# Designing a minibinder for sigma 54 modulation protein

The target is sigma 54 modulation protein / S30EA ribosomal protein.

Target sequence: MELQVNAAEGMQTSTALEDHIRAKLAGVERRFGERVTRVETYLKDVNAGKGGVDTTCTLEAHPSGLNPVVVESQATDAYSATHDAARKLEKALEHRFARAEGPHR

Starting binder sequence: SRERFRRIAREIYEDLNERVRVKAMTFSGEDTYVKFEFELRGVNVNVIIMYEEGEDPEVRIYKSGGESDEELERILRELKRFVEERLERLLQ

Backbone model:
């Protein structure tokens, strides 16, 4: 599963942040890595330079043979926002694959 | 409506393509998210439009790769404003 990190205008990323994002997406890769070709991470810091709440993390996952799945979370920092978004992504992929495979019964 | 969003996205694609060479246009499965991907000054740029019925649409610009400088940041802010203004007109 390929991972890419993108930052909004005026925001910079770092190797440490990218490594943290990869760690938070390890659960997604472990559960879905054979069926998801890549996840793109989009980070936006609404209150850069002033402190306070608001990093938005958008995850765009590309399941093989299906349209992309997109989820988003906002939290006090990039690490928390990514964690929350990763949990949403796991649920969204679980639902998408269940729907695509049809019911067992 | 999903068909309306797709028509608007295609109009914006054409407008963007006059200014940059758009490499890809990607919709999410719910057609409430479209992404335009291109390279500008050695940096990969993604323009994302998020639109859900009953909400104001949002334009976001993201970058990766290469080095970012003040000139690129200015160009991206101007491009974002251009897309926002065009989107607003198309949604009237």
């Amino acid at each position: 599963m390929e991972l890419q990190v993108n930052a909004a205008e005026g925001m910079q990323t770092s190797t440490a942040l990218e490594d943290h994002i990869r760690a938070k997406l390890a659960g997604v890769e472990r559960r879905f890595g054979e069926r998801v070709t890549r996840v793109e991470t989009y980070l936006k810091d609404v209150n850069a330079g002033k402190g306070g709440v608001d990093t938005t993390c958008t995850l765009e996952a590309h399941p093989s043979g299906l349209n992309p799945v997109v989820v988003e979370s906002q939290a006090t920092d990039a690490y928390s926002a990514t964690h929350d978004a990763a949990r949403k992504l796991e649920k969204a992929l679980e639902h998408r694959f269940a729907r695509a495979e049809g019911p067992h019964r | 409506s999903r068909e309306r969003f797709r028509r608007i996205a295609r109009e914006i694609y054409e407008d963007l393509n006059e200014r940059v060479r758009v490499k890809a246009m990607t919709f999410s499965g719910e057609d409430t998210y479209v992404k335009f991907e291109f390279e500008l000054r050695g940096v990969n740029v993604n323009v994302i439009i998020m639109y859900e019925e009953g909400e104001d649409p949002e334009v976001r610009i993201y970058k990766s790769g290469g080095e970012s400088d003040e000139e690129l940041e200015r160009i991206l802010r101007e491009l974002k404003r251009f897309v926002e203004e065009r989107l607003e007109r198309l949604l009237q």

All structures and outcomes here are computed, and none has been tested by experiment.

## I61K+Y62L

What does changing these neighbors on the binder's fourth strand do?

Prediction: The pair is expected to reduce affinity sharply. Ile61 makes a backbone hydrogen bond with target Glu9, and Tyr62 rests against target Asn6, Ala7, Ala8, Tyr42 and Leu43. The mutant has no reliable pose, and either substitution could be responsible.

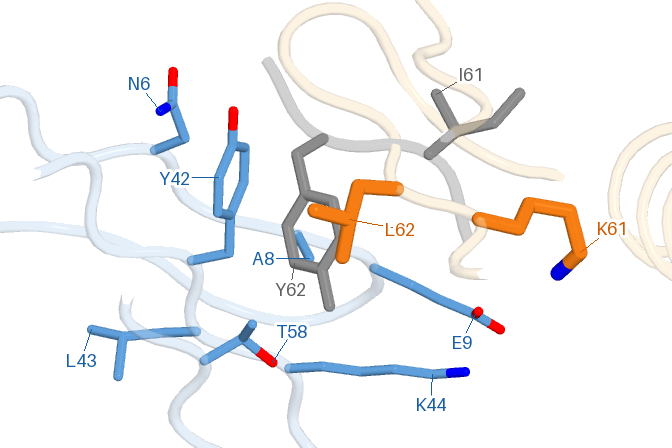
I61K+Y62L near target Asn6, Glu9 and Tyr42, with old side chains gray, new ones orange and target residues blue. Dashes in these pictures mark polar contacts in a single prediction; the text follows the consensus of the predictions, so the two can differ.

## S28L

How does leucine fare at binder loop position 28?

Prediction: It is predicted to be neutral. Serine only grazes target Pro68 and Val70, whereas leucine packs against both and Glu60. However, binder Gly29 and Tyr33 lose hydrogen bonds to the target, which may cancel the benefit.

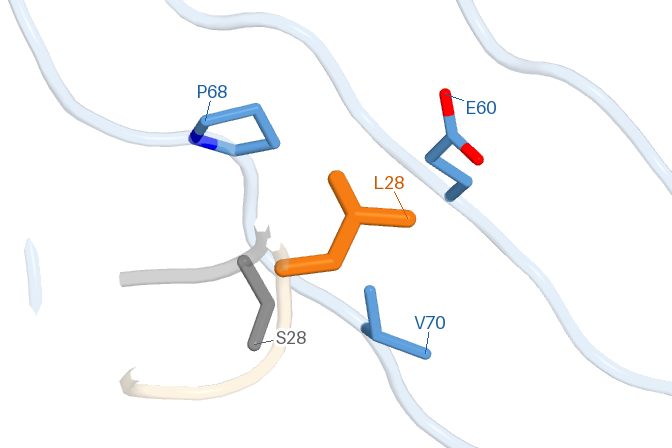
S28L beside target Glu60, Pro68 and Val70.

## I48P+Y62F

What about proline in the third strand with phenylalanine in the fourth?

Prediction: The mutant ranks worse. Pro48 gives up isoleucine's packing against target Tyr42, while Phe62 keeps most of tyrosine's partners but loses target Leu43. Binder Lys63 also loses backbone bonds to the target. Proline suits strands poorly, though its effect is not isolated here.

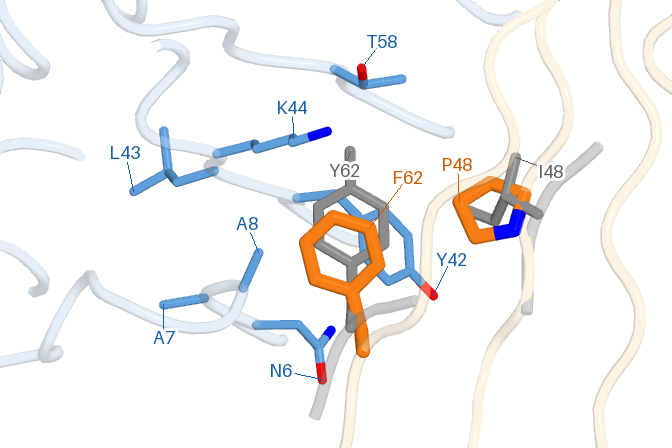
I48P+Y62F near target Asn6, Tyr42 and Leu43.

## E58Y

How does tyrosine compare with the fourth strand's Glu58?

Prediction: This is a predicted loss. A salt bridge with target Lys44 gives way to a hydrogen bond with target Glu72, apparently a poor exchange for the charge pair.

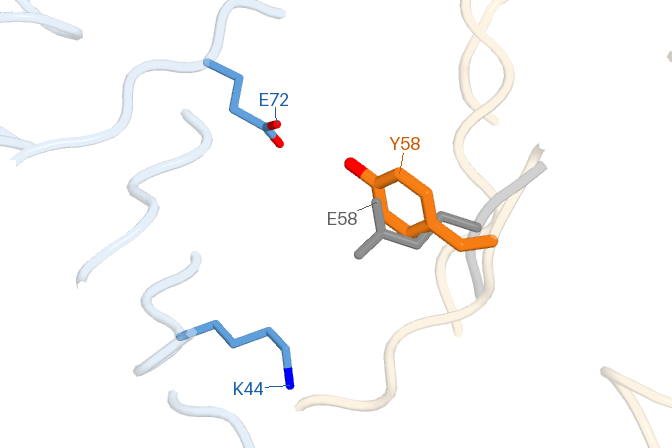
E58Y with target Lys44 and Glu72.

## K80H

What happens with histidine at position 80 in the binder's second helix?

Prediction: The ranking is about the same. Lysine forms a salt bridge with target Glu9 but sits near the like-charged target Lys44. Histidine hydrogen-bonds to Glu9 without that repulsion, perhaps an even trade.

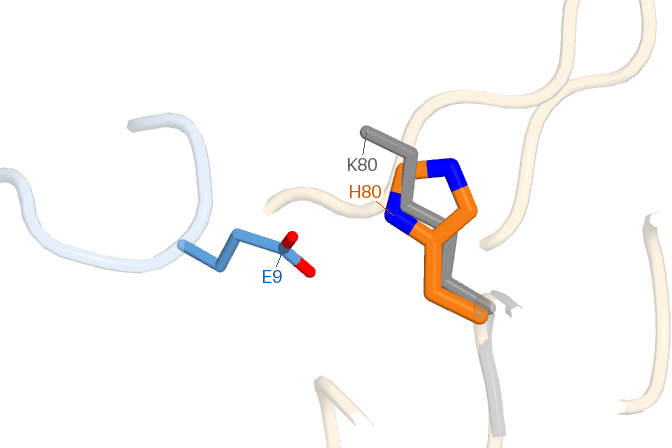
K80H beside target Glu9.

## N46V+K80I

How do two hydrophobic substitutions, in the third strand and second helix, fare?

Prediction: Together they are predicted to diminish binding. Val46 still packs against target Tyr42 but cannot make asparagine's hydrogen bond to target Asn6. Ile80 replaces the salt bridge to target Glu9 with a glancing contact. Either polar loss could matter.

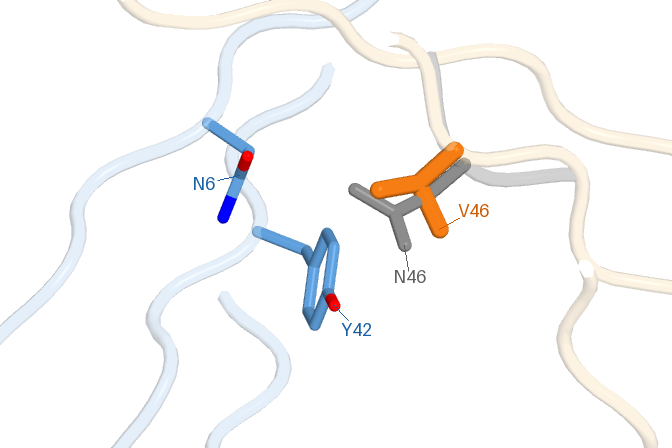
N46V with target Asn6 and Tyr42.

## G29I

What does giving loop residue Gly29 a side chain do?

Prediction: Isoleucine is expected to enhance affinity. It keeps the backbone hydrogen bond to target Pro68 and adds packing against target Asn67 and Arg96, while binder Thr26 settles against Pro68. This packing seems to outweigh the loss of binder Lys80's salt bridge. G29I is carried forward.

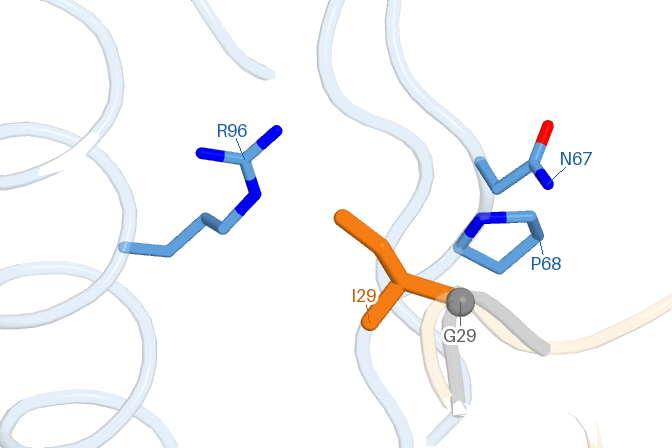
G29I among target Asn67, Pro68 and Arg96.

## F27V+R60N

What follows from shrinking residues in the first and fourth strands?

Prediction: The mutant ranks worse than the best design so far. Position 27 only brushes the target either way. Asn60 hydrogen-bonds to target Lys44 but lacks arginine's hydrogen bond to target Thr58 and salt bridge with target Glu72. Those losses are a plausible cause, although F27V may contribute.

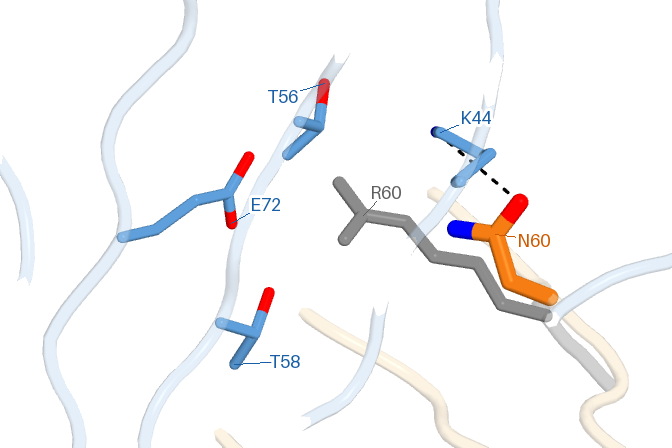
R60N near target Lys44, Thr58 and Glu72.

## Y33D

How does aspartate fare in place of the second strand's Tyr33?

Prediction: It is predicted to be strongly deleterious, leaving no dependable pose. Tyrosine hydrogen-bonds to target Glu60 and packs against it and Val70. Aspartate probably removes that packing while bringing a negative charge near Glu60.

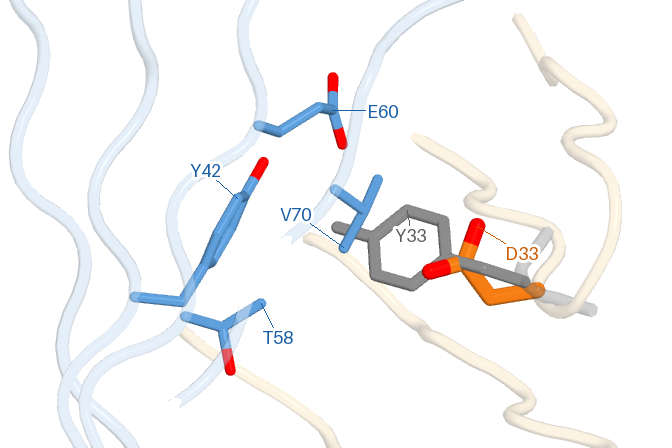
Y33D laid onto the earlier design's pose, near target Glu60 and Val70.

## K35P+R60Y

What if two basic residues, in the second and fourth strands, are replaced?

Prediction: The result is a large predicted loss, and the complex cannot be modelled with confidence. Lys35 normally forms salt bridges with target Glu40 and Glu60, and Arg60 with target Glu72. Both charges go, and proline may also distort the strand, so the cause cannot be narrowed down.

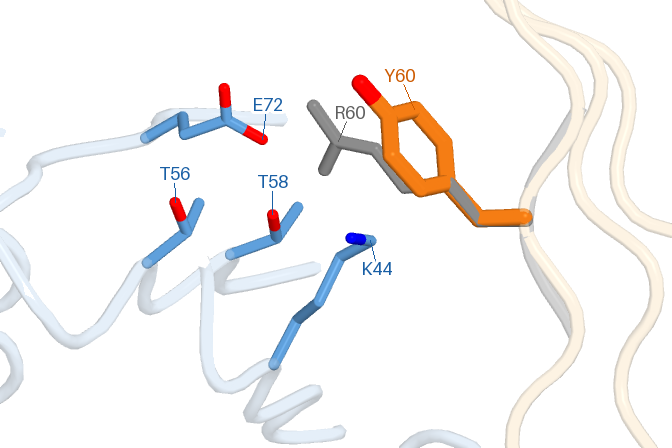
R60Y laid onto the earlier design's pose, near target Lys44, Thr58 and Glu72.

## L76M

How does methionine compare with leucine at position 76 in the second helix?

Prediction: It is predicted to boost binding. Leucine has no consistent target contact, but the longer, flexible methionine reaches target Glu9. Binder Glu73 gains a hydrogen bond to the backbone of target Gly10, and Lys80 regains its salt bridge with Glu9. The helix appears better seated, although binder Ser64 lets go of target Asn6. L76M is kept alongside G29I.

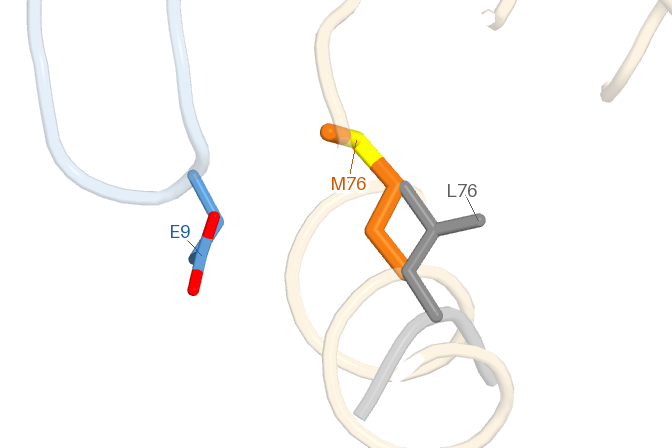
L76M beside target Glu9.

## I61V+K80N

What do smaller side chains at strand position 61 and helix position 80 do?

Prediction: This mutant ranks far worse. Valine, like isoleucine here, only skims target residues Ala7 to Glu9, and Asn80 loses the Glu9 salt bridge. The binder shifts, and its Ile29 loses contacts with target Pro68 and Arg96. Since G29I ranks better even without that bridge, its loss alone may not explain the drop.

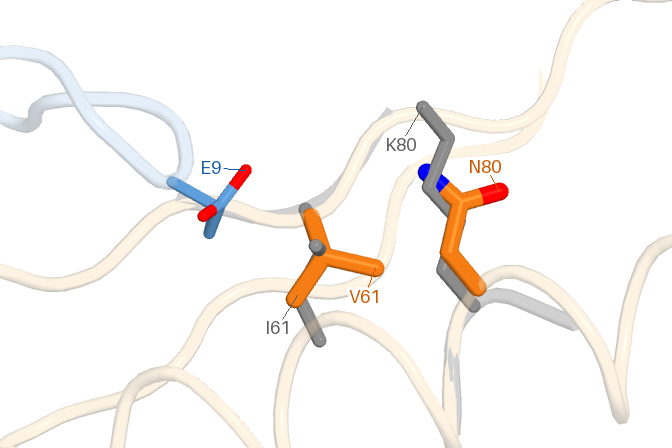
I61V+K80N near target Glu9.

## I29V

What happens when loop residue Ile29 becomes valine?

Prediction: No real change in affinity is expected. Valine preserves the packing against target Asn67 and Arg96 and the backbone bond to Pro68, so the smaller branched side chain seems sufficient. Ile29 stays.

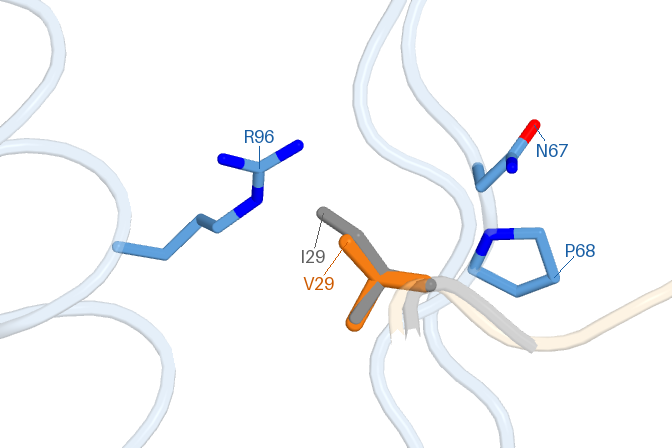
I29V among target Asn67, Pro68 and Arg96.

## Y33I+K63M

How do aliphatic residues fare at these second- and fourth-strand positions?

Prediction: They are predicted to diminish binding greatly, and no convincing pose emerges. Isoleucine lacks Tyr33's ring and the hydroxyl that bonds to target Glu60. Lys63 pairs with target Ala7 through its backbone, which methionine could also do. Y33D makes position 33 the likelier cause, but K63M is not tested alone.

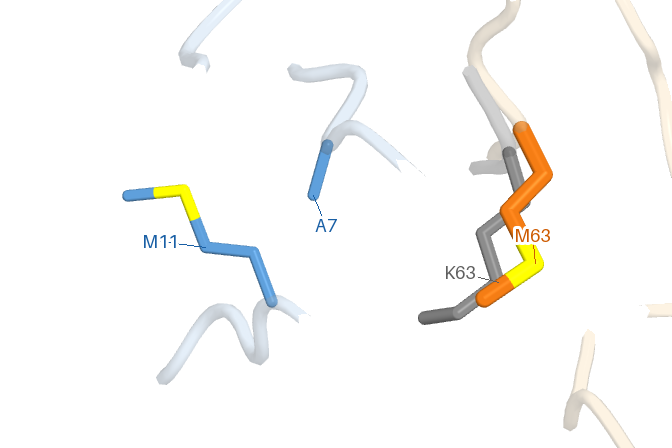
K63M near target Ala7 and Met11.

## I48K

What does a positive charge at third-strand position 48 do?

Prediction: It is expected to reduce affinity substantially. Lysine still packs against target Tyr42 and adds a salt bridge with target Glu60. Yet the pose moves, and binder Thr26 and Ile29 lose their hold on target Pro68. The new charge pair may come at the expense of the overall fit.

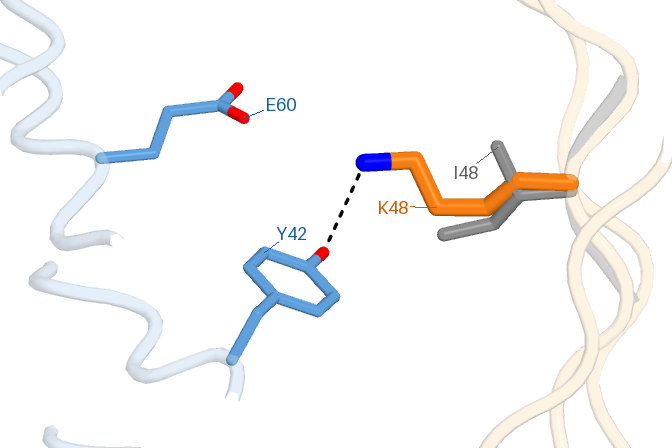
I48K with the old binder laid onto the new pose, near target Tyr42 and Glu60.

## M50R

And arginine further along that strand?

Prediction: The substitution is predicted to be neutral. Met50 hardly reaches target Glu72, while arginine forms a salt bridge with it. Binder Arg60 already pairs with Glu72, so a second partner may add little.

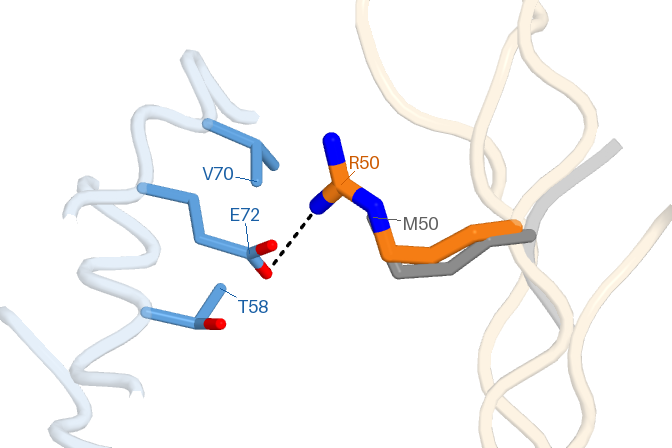
M50R near target Thr58, Val70 and Glu72.

## K63R+G65F

What comes of changing the fourth strand and the loop after it together?

Prediction: The pair is predicted to be beneficial. Arg63 keeps the backbone bond to target Ala7 and adds a hydrogen bond to the backbone of target Met11. Gly65 makes little contact, whereas Phe65 forms a backbone bond with target Val5 and packs against Val5, Asn6, Ala7, Thr13, Leu17, Glu18, Ile21 and Leu43. Covering this partly hydrophobic patch between strand and helix may help, but neither substitution is tested alone. Both are carried forward.

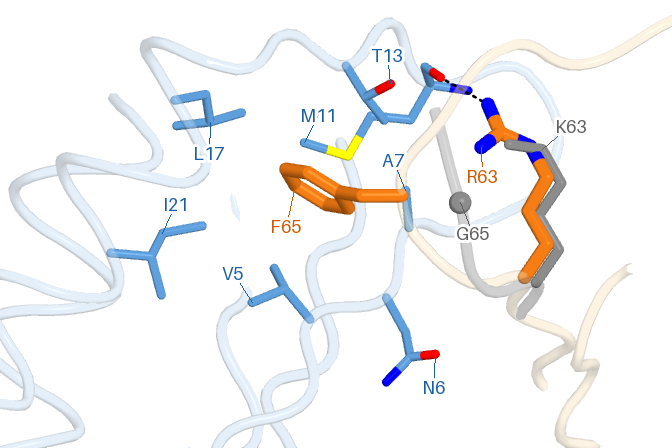
K63R+G65F near target Val5, Ala7, Met11, Leu17 and Ile21.

## K35Y

How does tyrosine fare in place of the second strand's Lys35?

Prediction: It brings a large predicted loss. Lysine forms salt bridges with target Glu40 and Glu60 and packs against target Tyr42, whereas tyrosine only packs against Glu60. This acidic pair seems to need a positive partner, despite target Arg38 nearby.

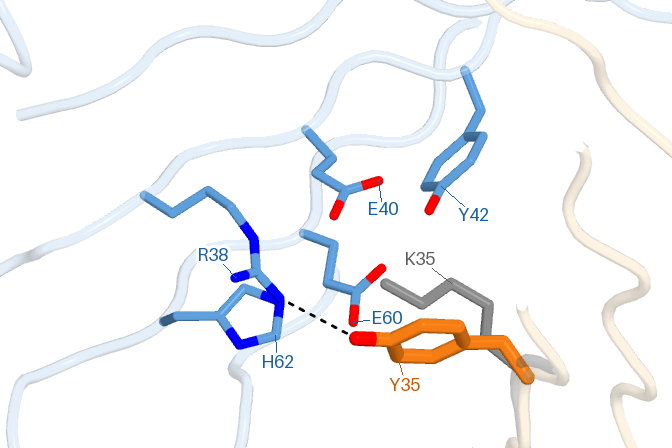
K35Y among target Arg38, Glu40, Tyr42 and Glu60.

## F65I

How does isoleucine compare with phenylalanine at loop position 65?

Prediction: The two rank about equally. Isoleucine keeps the backbone bond to target Val5 and packs against Val5, Thr13 and Glu18, but misses the ring's other partners, including Leu17 and Ile21. That wider packing therefore seems dispensable. Phe65 stays.

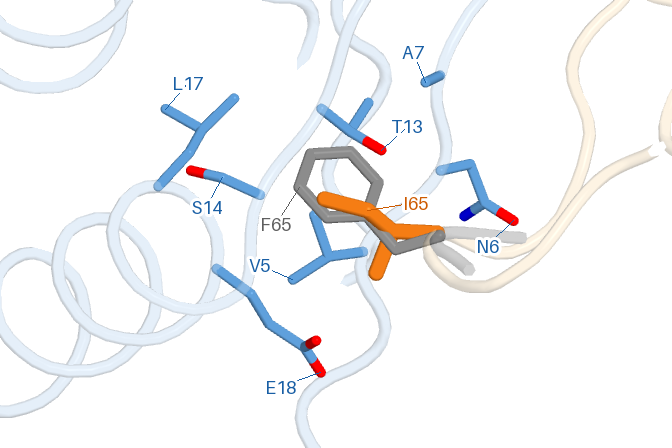
F65I near target Val5, Thr13, Leu17 and Glu18.

## What does this target want from a binder?

The best design overall carries G29I+K63R+G65F+L76M. It ranks far better than the starting design, and its interface is predicted with confidence.

Final binder sequence: SRERFRRIAREIYEDLNERVRVKAMTFSIEDTYVKFEFELRGVNVNVIIMYEEGEDPEVRIYRSFGESDEELERIMRELKRFVEERLERLLQ

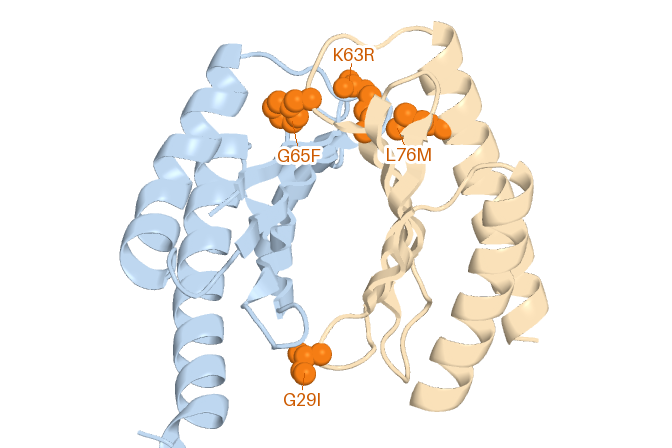
The whole final complex, with the target pale blue, the binder pale orange and side chains that differ from the start as orange spheres.

The predictions favor a binder whose sheet meets the target's with matching charges: Lys35 for target Glu40 and Glu60, Glu58 near target Lys44 and, less certainly, Arg60 for target Glu72. They also favor Tyr33 against target Glu60 and Val70, and Ile48 against target Tyr42. Tyr62 packs broadly, though it is never changed alone.

Around this core, they favor backbone hydrogen bonds from positions 61, 63 and 65 to the target's Val5 to Glu9 stretch, with Arg63 reaching target Met11. Hydrophobic side chains suit the margins: isoleucine or valine at 29, phenylalanine or isoleucine at 65, and methionine at 76. Lysine or histidine at 80 can partner target Glu9.

The predictions argue against replacing Tyr33, removing the charge at 35 or 58, and putting lysine at 48. Both mutants with proline in a strand also rank worse, though each carries a second substitution. Extra contacts alone, as with S28L and M50R, do not guarantee a predicted gain.